# Substitutions in a minibinder against TehB

The target was the tellurite resistance methyltransferase TehB.

Target sequence: MSTDLNSRYGLNPAHSEVIEACRVVAPCSVLDMGCSNGRNALYLSQQGFDVTAVDNNSAAIDMLQQIVNREGIDNIKPQVYDINSAGLSSEYGWIVCTVTLMFLDPGRVEAVIADMQEHTLPGGYNTIVCAMNTDEHPCPVGFPFTLGAGQLREAYGGWELIKYNEDVGTMHNGARLQFATMLARKPE

Starting binder sequence: GPESYEVHIDKPKGRYVLSIKDKDRYFIEYFDADDNLLKQEELSEADHLEKFKFHMQNAFDGLQ

Predicted structure:
């Protein structure tokens, strides 16, 4: 594809973990959970996925819908959805949830993860990138929710962990923030 | 001290945002590649969280 839709609409490239996962995950139905203005959704559409893109922010969904309409894209369905509801109505070959869980109601995140797992087709995938707060690396940011050490690995205990780390990133000002990064495959 | 988180919003131009909580005051600050402050917004807690979420979800993530 010679056209860079993200750059054209002032969006950054898709999250690097989504780009990397496309080397493993073959085109299928994908849910982009917490899609915002659609940087992952637009990329996934160009890679041949059938994309459902959801966010609770209706303005973000409206912006994405306008891009979809203007470009004549037929494989993205933008939808307003309350992610805290943990009430998905369809199953997907791949659920992508980057930089989203830490902004949810902390009392709902366990149910949201369970709902994602339930609504992933057998042999399908989940991608998660989420901020952590651990004894070794206390989170310097007041996110509503953070993962503890090993928490995400345990939640996916029956899945094949294709990629998993709890690496620490350093901001330009020297602050350190730990993220859990996962690509997991559901048993057949 | 103040809690802050740096979000890179435009890699080619090197622009970034700081999300800041200083006691009960909340700010988003915008910087150019030379660390010049372009804009500062003081926001309610709720508006700050939403704008912080927006910048985080749309951030360029190819840099440390």

All structures were predicted, and every outcome came from comparing those predictions, not from measurement.

## Round 1: H8L/G62L

H8, in the binder's first strand, lay against target H172, while the loop residue G62 had no consistent partner. Placing leucine at both positions was predicted to boost binding, and the pair was carried forward. L8 made no lasting contact, and L62 only grazed target F179. These sparse contacts did not explain the gain, and neither substitution could be credited alone.

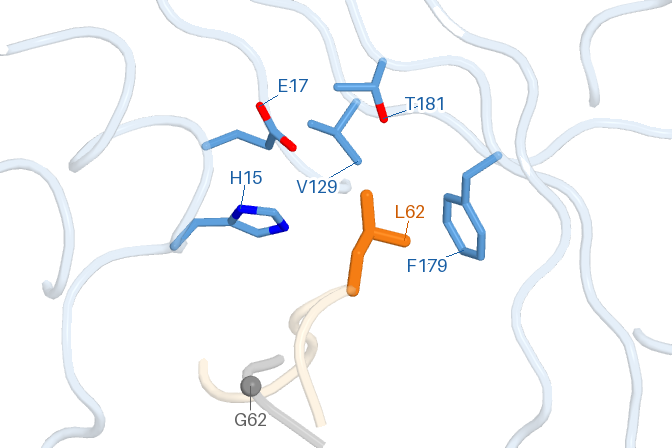
G62L near target H15, E17 and F179, with the old binder laid onto the new pose (old side chain gray, new orange, target residues blue). These views use one predicted model apiece and draw its polar contacts as dashes; the description keeps to bonds found in a majority of the models.

## Round 2: K53I/M56I

In the binder's helix, K53 rested on target F103, and M56 sat among target V99, F103 and F143. Computed binding fell steeply with isoleucine at both sites, and the pair was dropped. The variant could not be placed reliably on the target. Isoleucine branches close to the backbone and may have lacked the reach and flexibility of the original side chains, although either substitution could have been responsible.

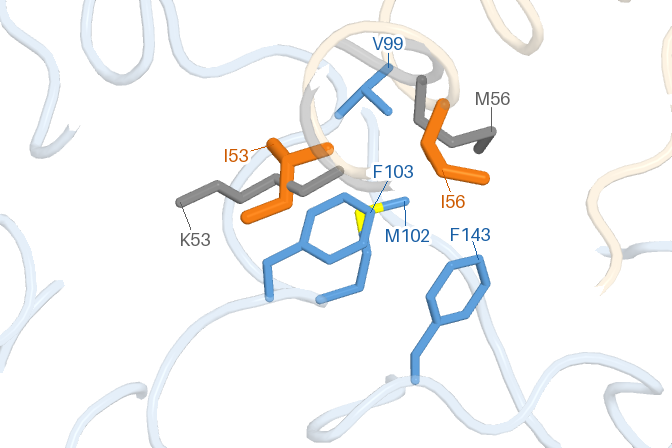
K53I and M56I with target V99, M102, F103 and F143.

## Round 3: F52Y

The binder's helix residue F52 contacted target F103, V141 and F143. With tyrosine there, the variant scored far below the best design so far. Y52 kept the same neighbors, which suggests that the cost lay in bringing a hydroxyl into a nonpolar site without a hydrogen-bond partner.

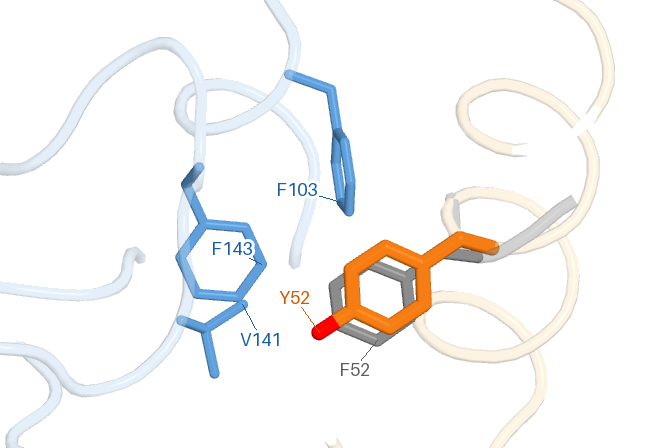
F52Y with target F103, V141 and F143.

## Round 4: I9A/D61E

Binder I9, in the first strand, hydrogen-bonded to target N12 through its backbone; the loop residue D61 had no stable contact at this stage. Together the substitutions were expected to reduce affinity, and they were not kept. A9 preserved the backbone bond, E61 touched target H15 and hydrogen-bonded to S16, and binder Y5 reached target P140. The added contacts did not account for the decline. Shortening I9 may have weakened the binder's own packing, but its effect was not isolated.

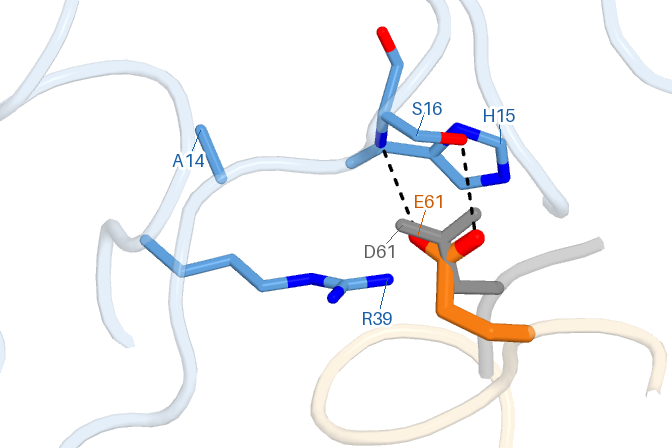
D61E with target A14, H15, S16 and R39.

## Round 5: L8R

The strand residue L8, introduced in round 1, had no regular contact with the target. Computed binding went up with arginine, and L8R joined the best design so far. R8 lay against target H172, which also gained a hydrogen bond from binder D61. Binder E3 bonded to the backbone of target G142, and binder Y5 met target F143. Arginine's length and flat polar tip probably suited the histidine ring better than leucine did.

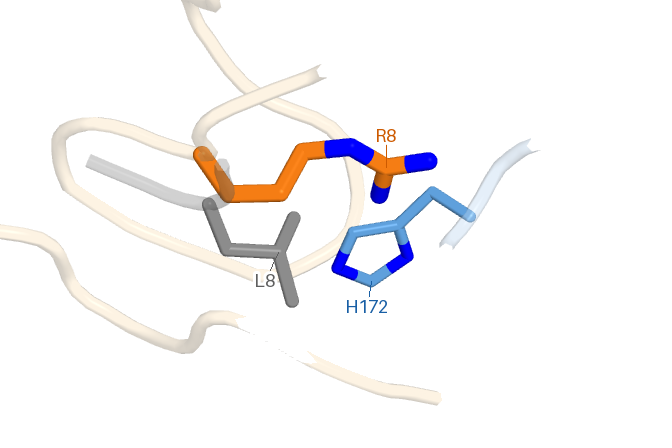
L8R with target H172.

## Round 6: A59R

A59, at the end of the binder's helix, made a backbone hydrogen bond to target R39. Arginine was predicted to diminish binding sharply, so alanine stayed. The binder shifted, and the R59 backbone bonded to target N12 instead. Binder D61 gained a bond to target S16, but binder E3 lost target G142, and binder Y5 lost target F143 and M171. A positive charge near target R39 may have been unfavorable.

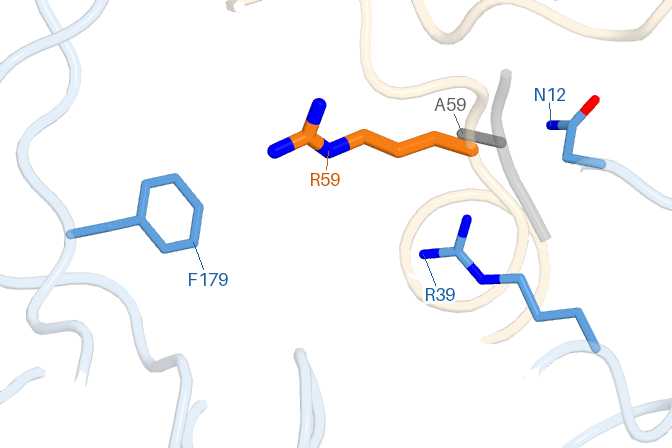
A59R with target N12, R39 and F179.

## Round 7: L49Y

L49, in the binder's helix, nestled against target F103 and P144. Tyrosine was expected to hurt considerably and was not adopted. Y49 retained both partners and added a hydrogen bond to the F103 backbone. Binder V7, D10 and P12 gained contacts, while E3 and Y5 lost the same ones as in round 6. The larger ring may have strained the fit in a way that the extra contacts could not offset.

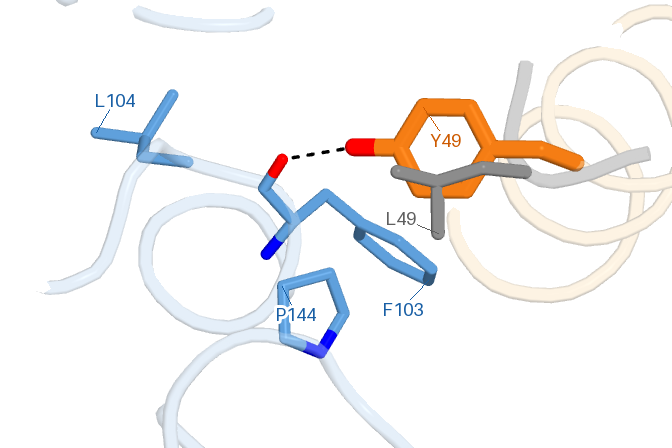
L49Y with target F103, L104 and P144.

## Round 8: E3D

E3, in the binder's N-terminal loop, hydrogen-bonded to the backbone of target G142. The aspartate variant scored far below the best design so far, and no dependable binding mode emerged. Because the charge was unchanged, the shorter reach or different backbone preferences of aspartate were the likelier cause.

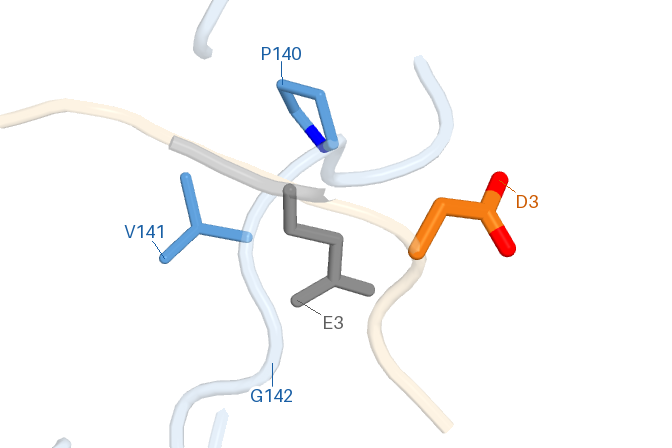
E3D with target P140, V141 and G142, the variant laid onto the earlier design's pose.

## Round 9: I9T

Binder I9, whose backbone bonded to target N12, was next changed alone, to threonine. Computed binding went down steeply, and isoleucine was retained. The variant's position on the target was uncertain. Threonine keeps the branching of isoleucine but is smaller and polar, so hydrophobic bulk here may have supported the strand, a reading also consistent with round 4.

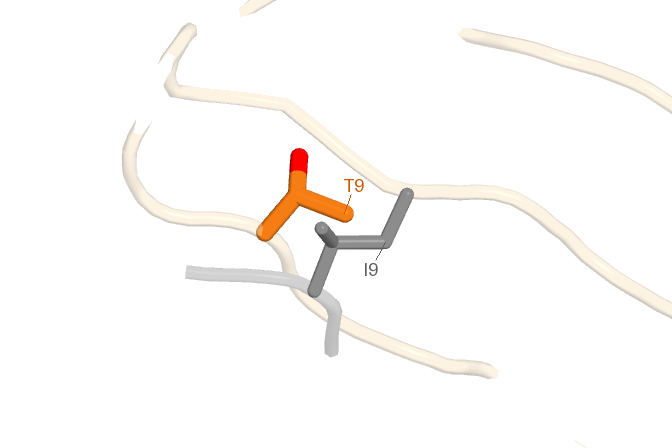
I9T, with the variant laid onto the earlier design's pose.

## Round 10: A59E

Glutamate replaced binder A59, whose backbone bonded to target R39. Predicted binding was essentially unchanged, and the substitution was not carried forward. The binder again moved, with E59 lying against target N12 and bonding to it through the backbone. Binder P2 and Y5 gained contacts along target P140 to G142, while the E3 and Y5 losses of round 6 recurred. Gains and losses may have balanced, with glutamate better tolerated than arginine near target R39.

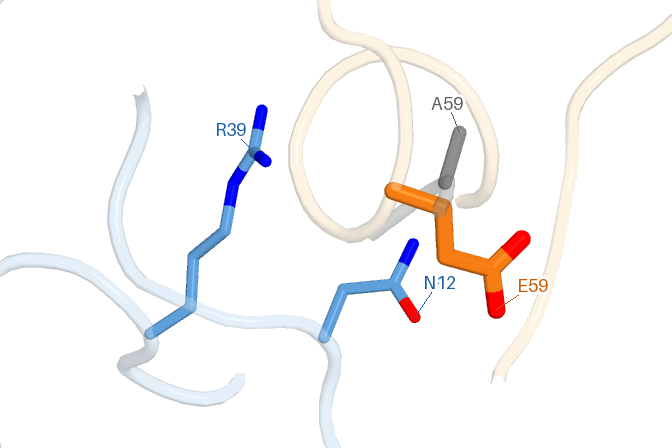
A59E with target N12 and R39.

## Round 11: E3L/N58F

Binder E3 bonded to the backbone of target G142. In the helix, N58 hydrogen-bonded to target S36 and, through its backbone, to target N12. The double substitution was expected to reduce affinity greatly and was discarded. It yielded no trustworthy complex. Both new side chains lack hydrogen-bonding groups, a plausible cause, but their separate effects were unknown.

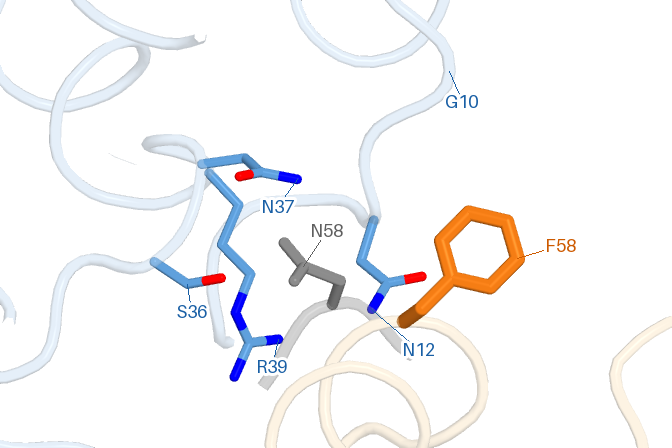
N58F with target G10, N12, S36, N37 and R39.

## Round 12: D10N

D10, in the binder's first strand, only brushed target N12. With asparagine, the variant scored below the best design so far. N10 remained just as marginal a contact. Binder P2, Y5 and V7 gained contacts at target V141 or G142, while binder E3 lost its hydrogen bond and Y5 left target F143 and M171. The negative charge may have mattered, but the contacts gave no clear explanation.

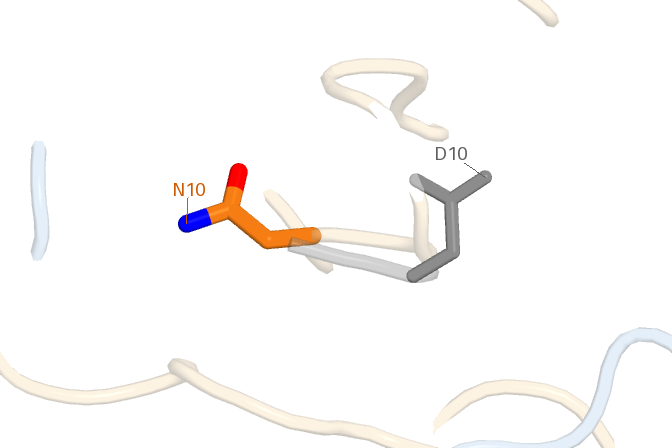
D10N, with the old binder laid onto the new pose.

## Round 13: E3K/L63W

This round altered both ends of the binder: E3, bonded to target G142, and the loop residue L63, which touched target G169, T170, M171, L177 and F179. Computed binding dropped markedly, and neither substitution was kept. The prediction did not settle on a reliable arrangement. Charge reversal at position 3, crowding by tryptophan, or both could have been at fault.

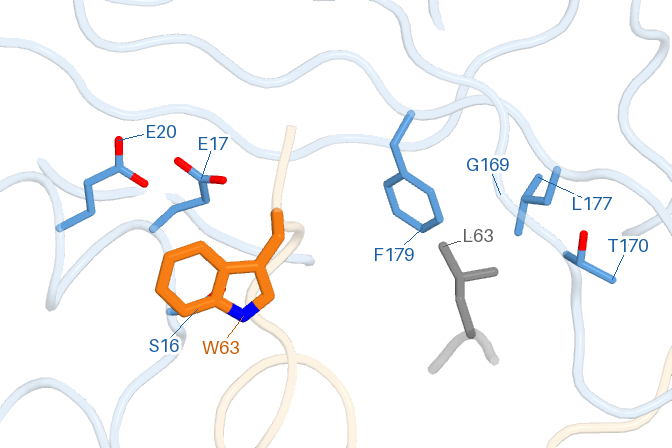
L63W near target S16, G169, T170, L177 and F179, the variant laid onto the earlier design's pose.

## Round 14: L49G

Glycine removed the side chain with which binder L49 touched target F103 and P144. This was predicted to diminish binding severely, and leucine remained. G49 had no persistent contact, and binder E3, Y5 and I9 lost their links to target G142, F143 and N12, respectively. Glycine probably sacrificed both nonpolar packing and helix stability. Taken with L49Y, the result suggested a site suited to a medium-sized hydrophobic residue.

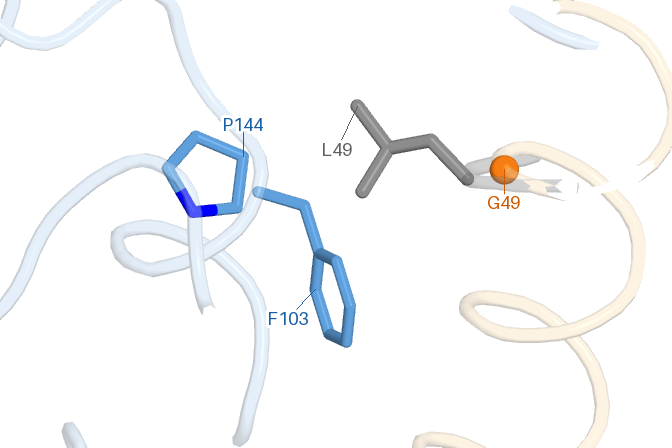
L49G with target F103 and P144.

## Round 15: A59Y

Binder A59, with its backbone bond to target R39, was changed to tyrosine. The substitution was expected to enhance affinity and became part of the best design so far. In a shifted pose, Y59 lay against target L11 and N12, hydrogen-bonded to the backbone of target G10, and bonded to N12 through its own backbone. Binder V7, D10 and N58 gained contacts with target V141, N12 and N37, respectively. Binder E3 lost its bond, and Y5 left target F143 and L177.

Arginine and glutamate had also moved the binder and formed the backbone bond to N12. The advantage therefore probably came from tyrosine's ring and hydroxyl reaching target L11 and G10.

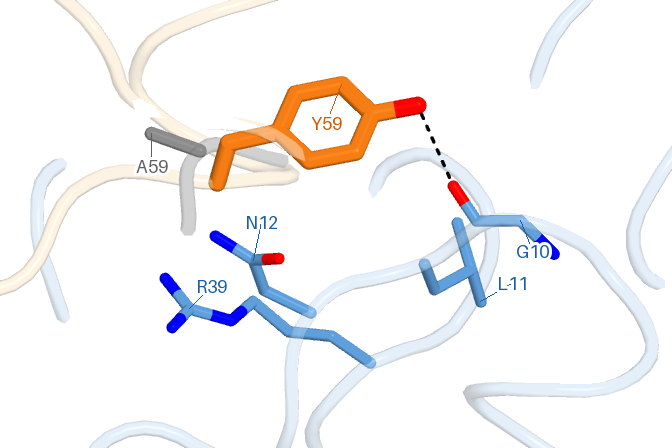
A59Y with target G10, L11, N12 and R39.

## Round 16: E6L

E6, in the binder's first strand, now made a backbone hydrogen bond to target N173. Leucine was expected to hurt substantially and was rejected. L6 touched target M171 in place of that bond. Binder Y16 reached target H172, but binder V7 and L63 lost target V141 and S16, respectively. The nonpolar side chain may have drawn the strand out of its earlier alignment.

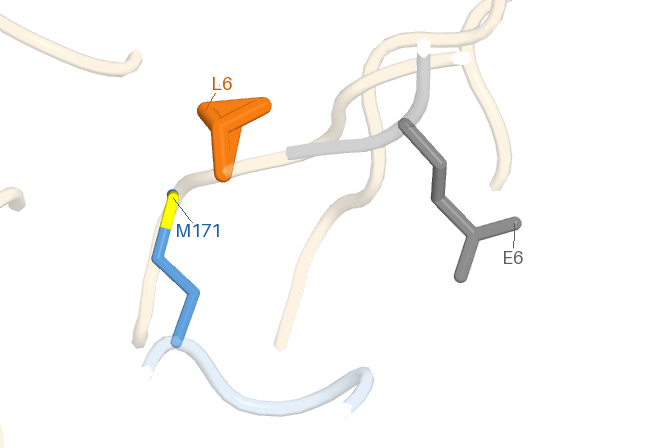
E6L with target M171, the old binder laid onto the new pose.

## The final design

The best design overall came from round 15 and carried H8R/A59Y/G62L relative to the start. It scored far above the starting binder, and its interface was predicted with confidence.

Final binder sequence: GPESYEVRIDKPKGRYVLSIKDKDRYFIEYFDADDNLLKQEELSEADHLEKFKFHMQNYFDLLQ

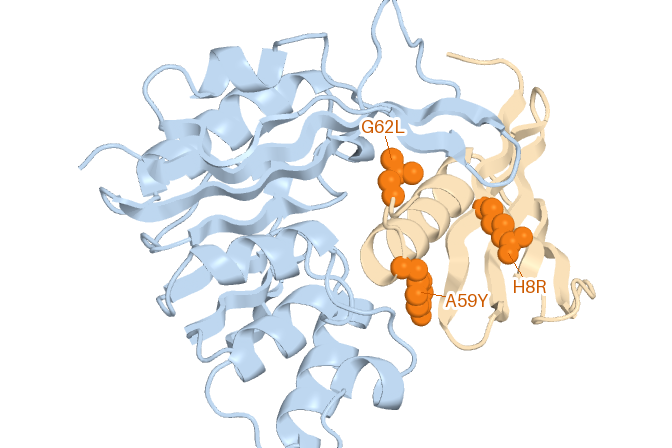
The final complex, with the target pale blue, the binder pale orange and the side chains that differ from the start as orange spheres.

## What the predictions favored against TehB

The predictions favored a helix presenting nonpolar side chains to target V99, F103, V141, F143 and P144. On the binder, this meant leucine at 49, phenylalanine at 52 and methionine at 56, with K53 alongside. Further along the helix, the polar Q57 and N58 hydrogen-bonded to target T100 and S36, respectively. Tyrosine was the best residue tried at 59, where it engaged target G10 to N12. In the binder's following loop, D61 bonded to target S16, and the hydrophobic F60 and L62 met target F179.

The binder's first strand did best with glutamate at 6, arginine at 8 against target H172, isoleucine at 9 and aspartate at 10. Glutamate was also preferred at binder position 3, although its hydrogen bond was absent from the final complex.

The predictions argued against adding a hydroxyl at binder position 52, enlarging or removing the side chain at 49, and placing arginine at 59. Isoleucines at 53 and 56, and large aromatics at 58 or 63, were disfavored too, but were tested only in double substitutions. Neither a conservative substitution nor an extra hydrogen bond ensured that predicted binding would hold.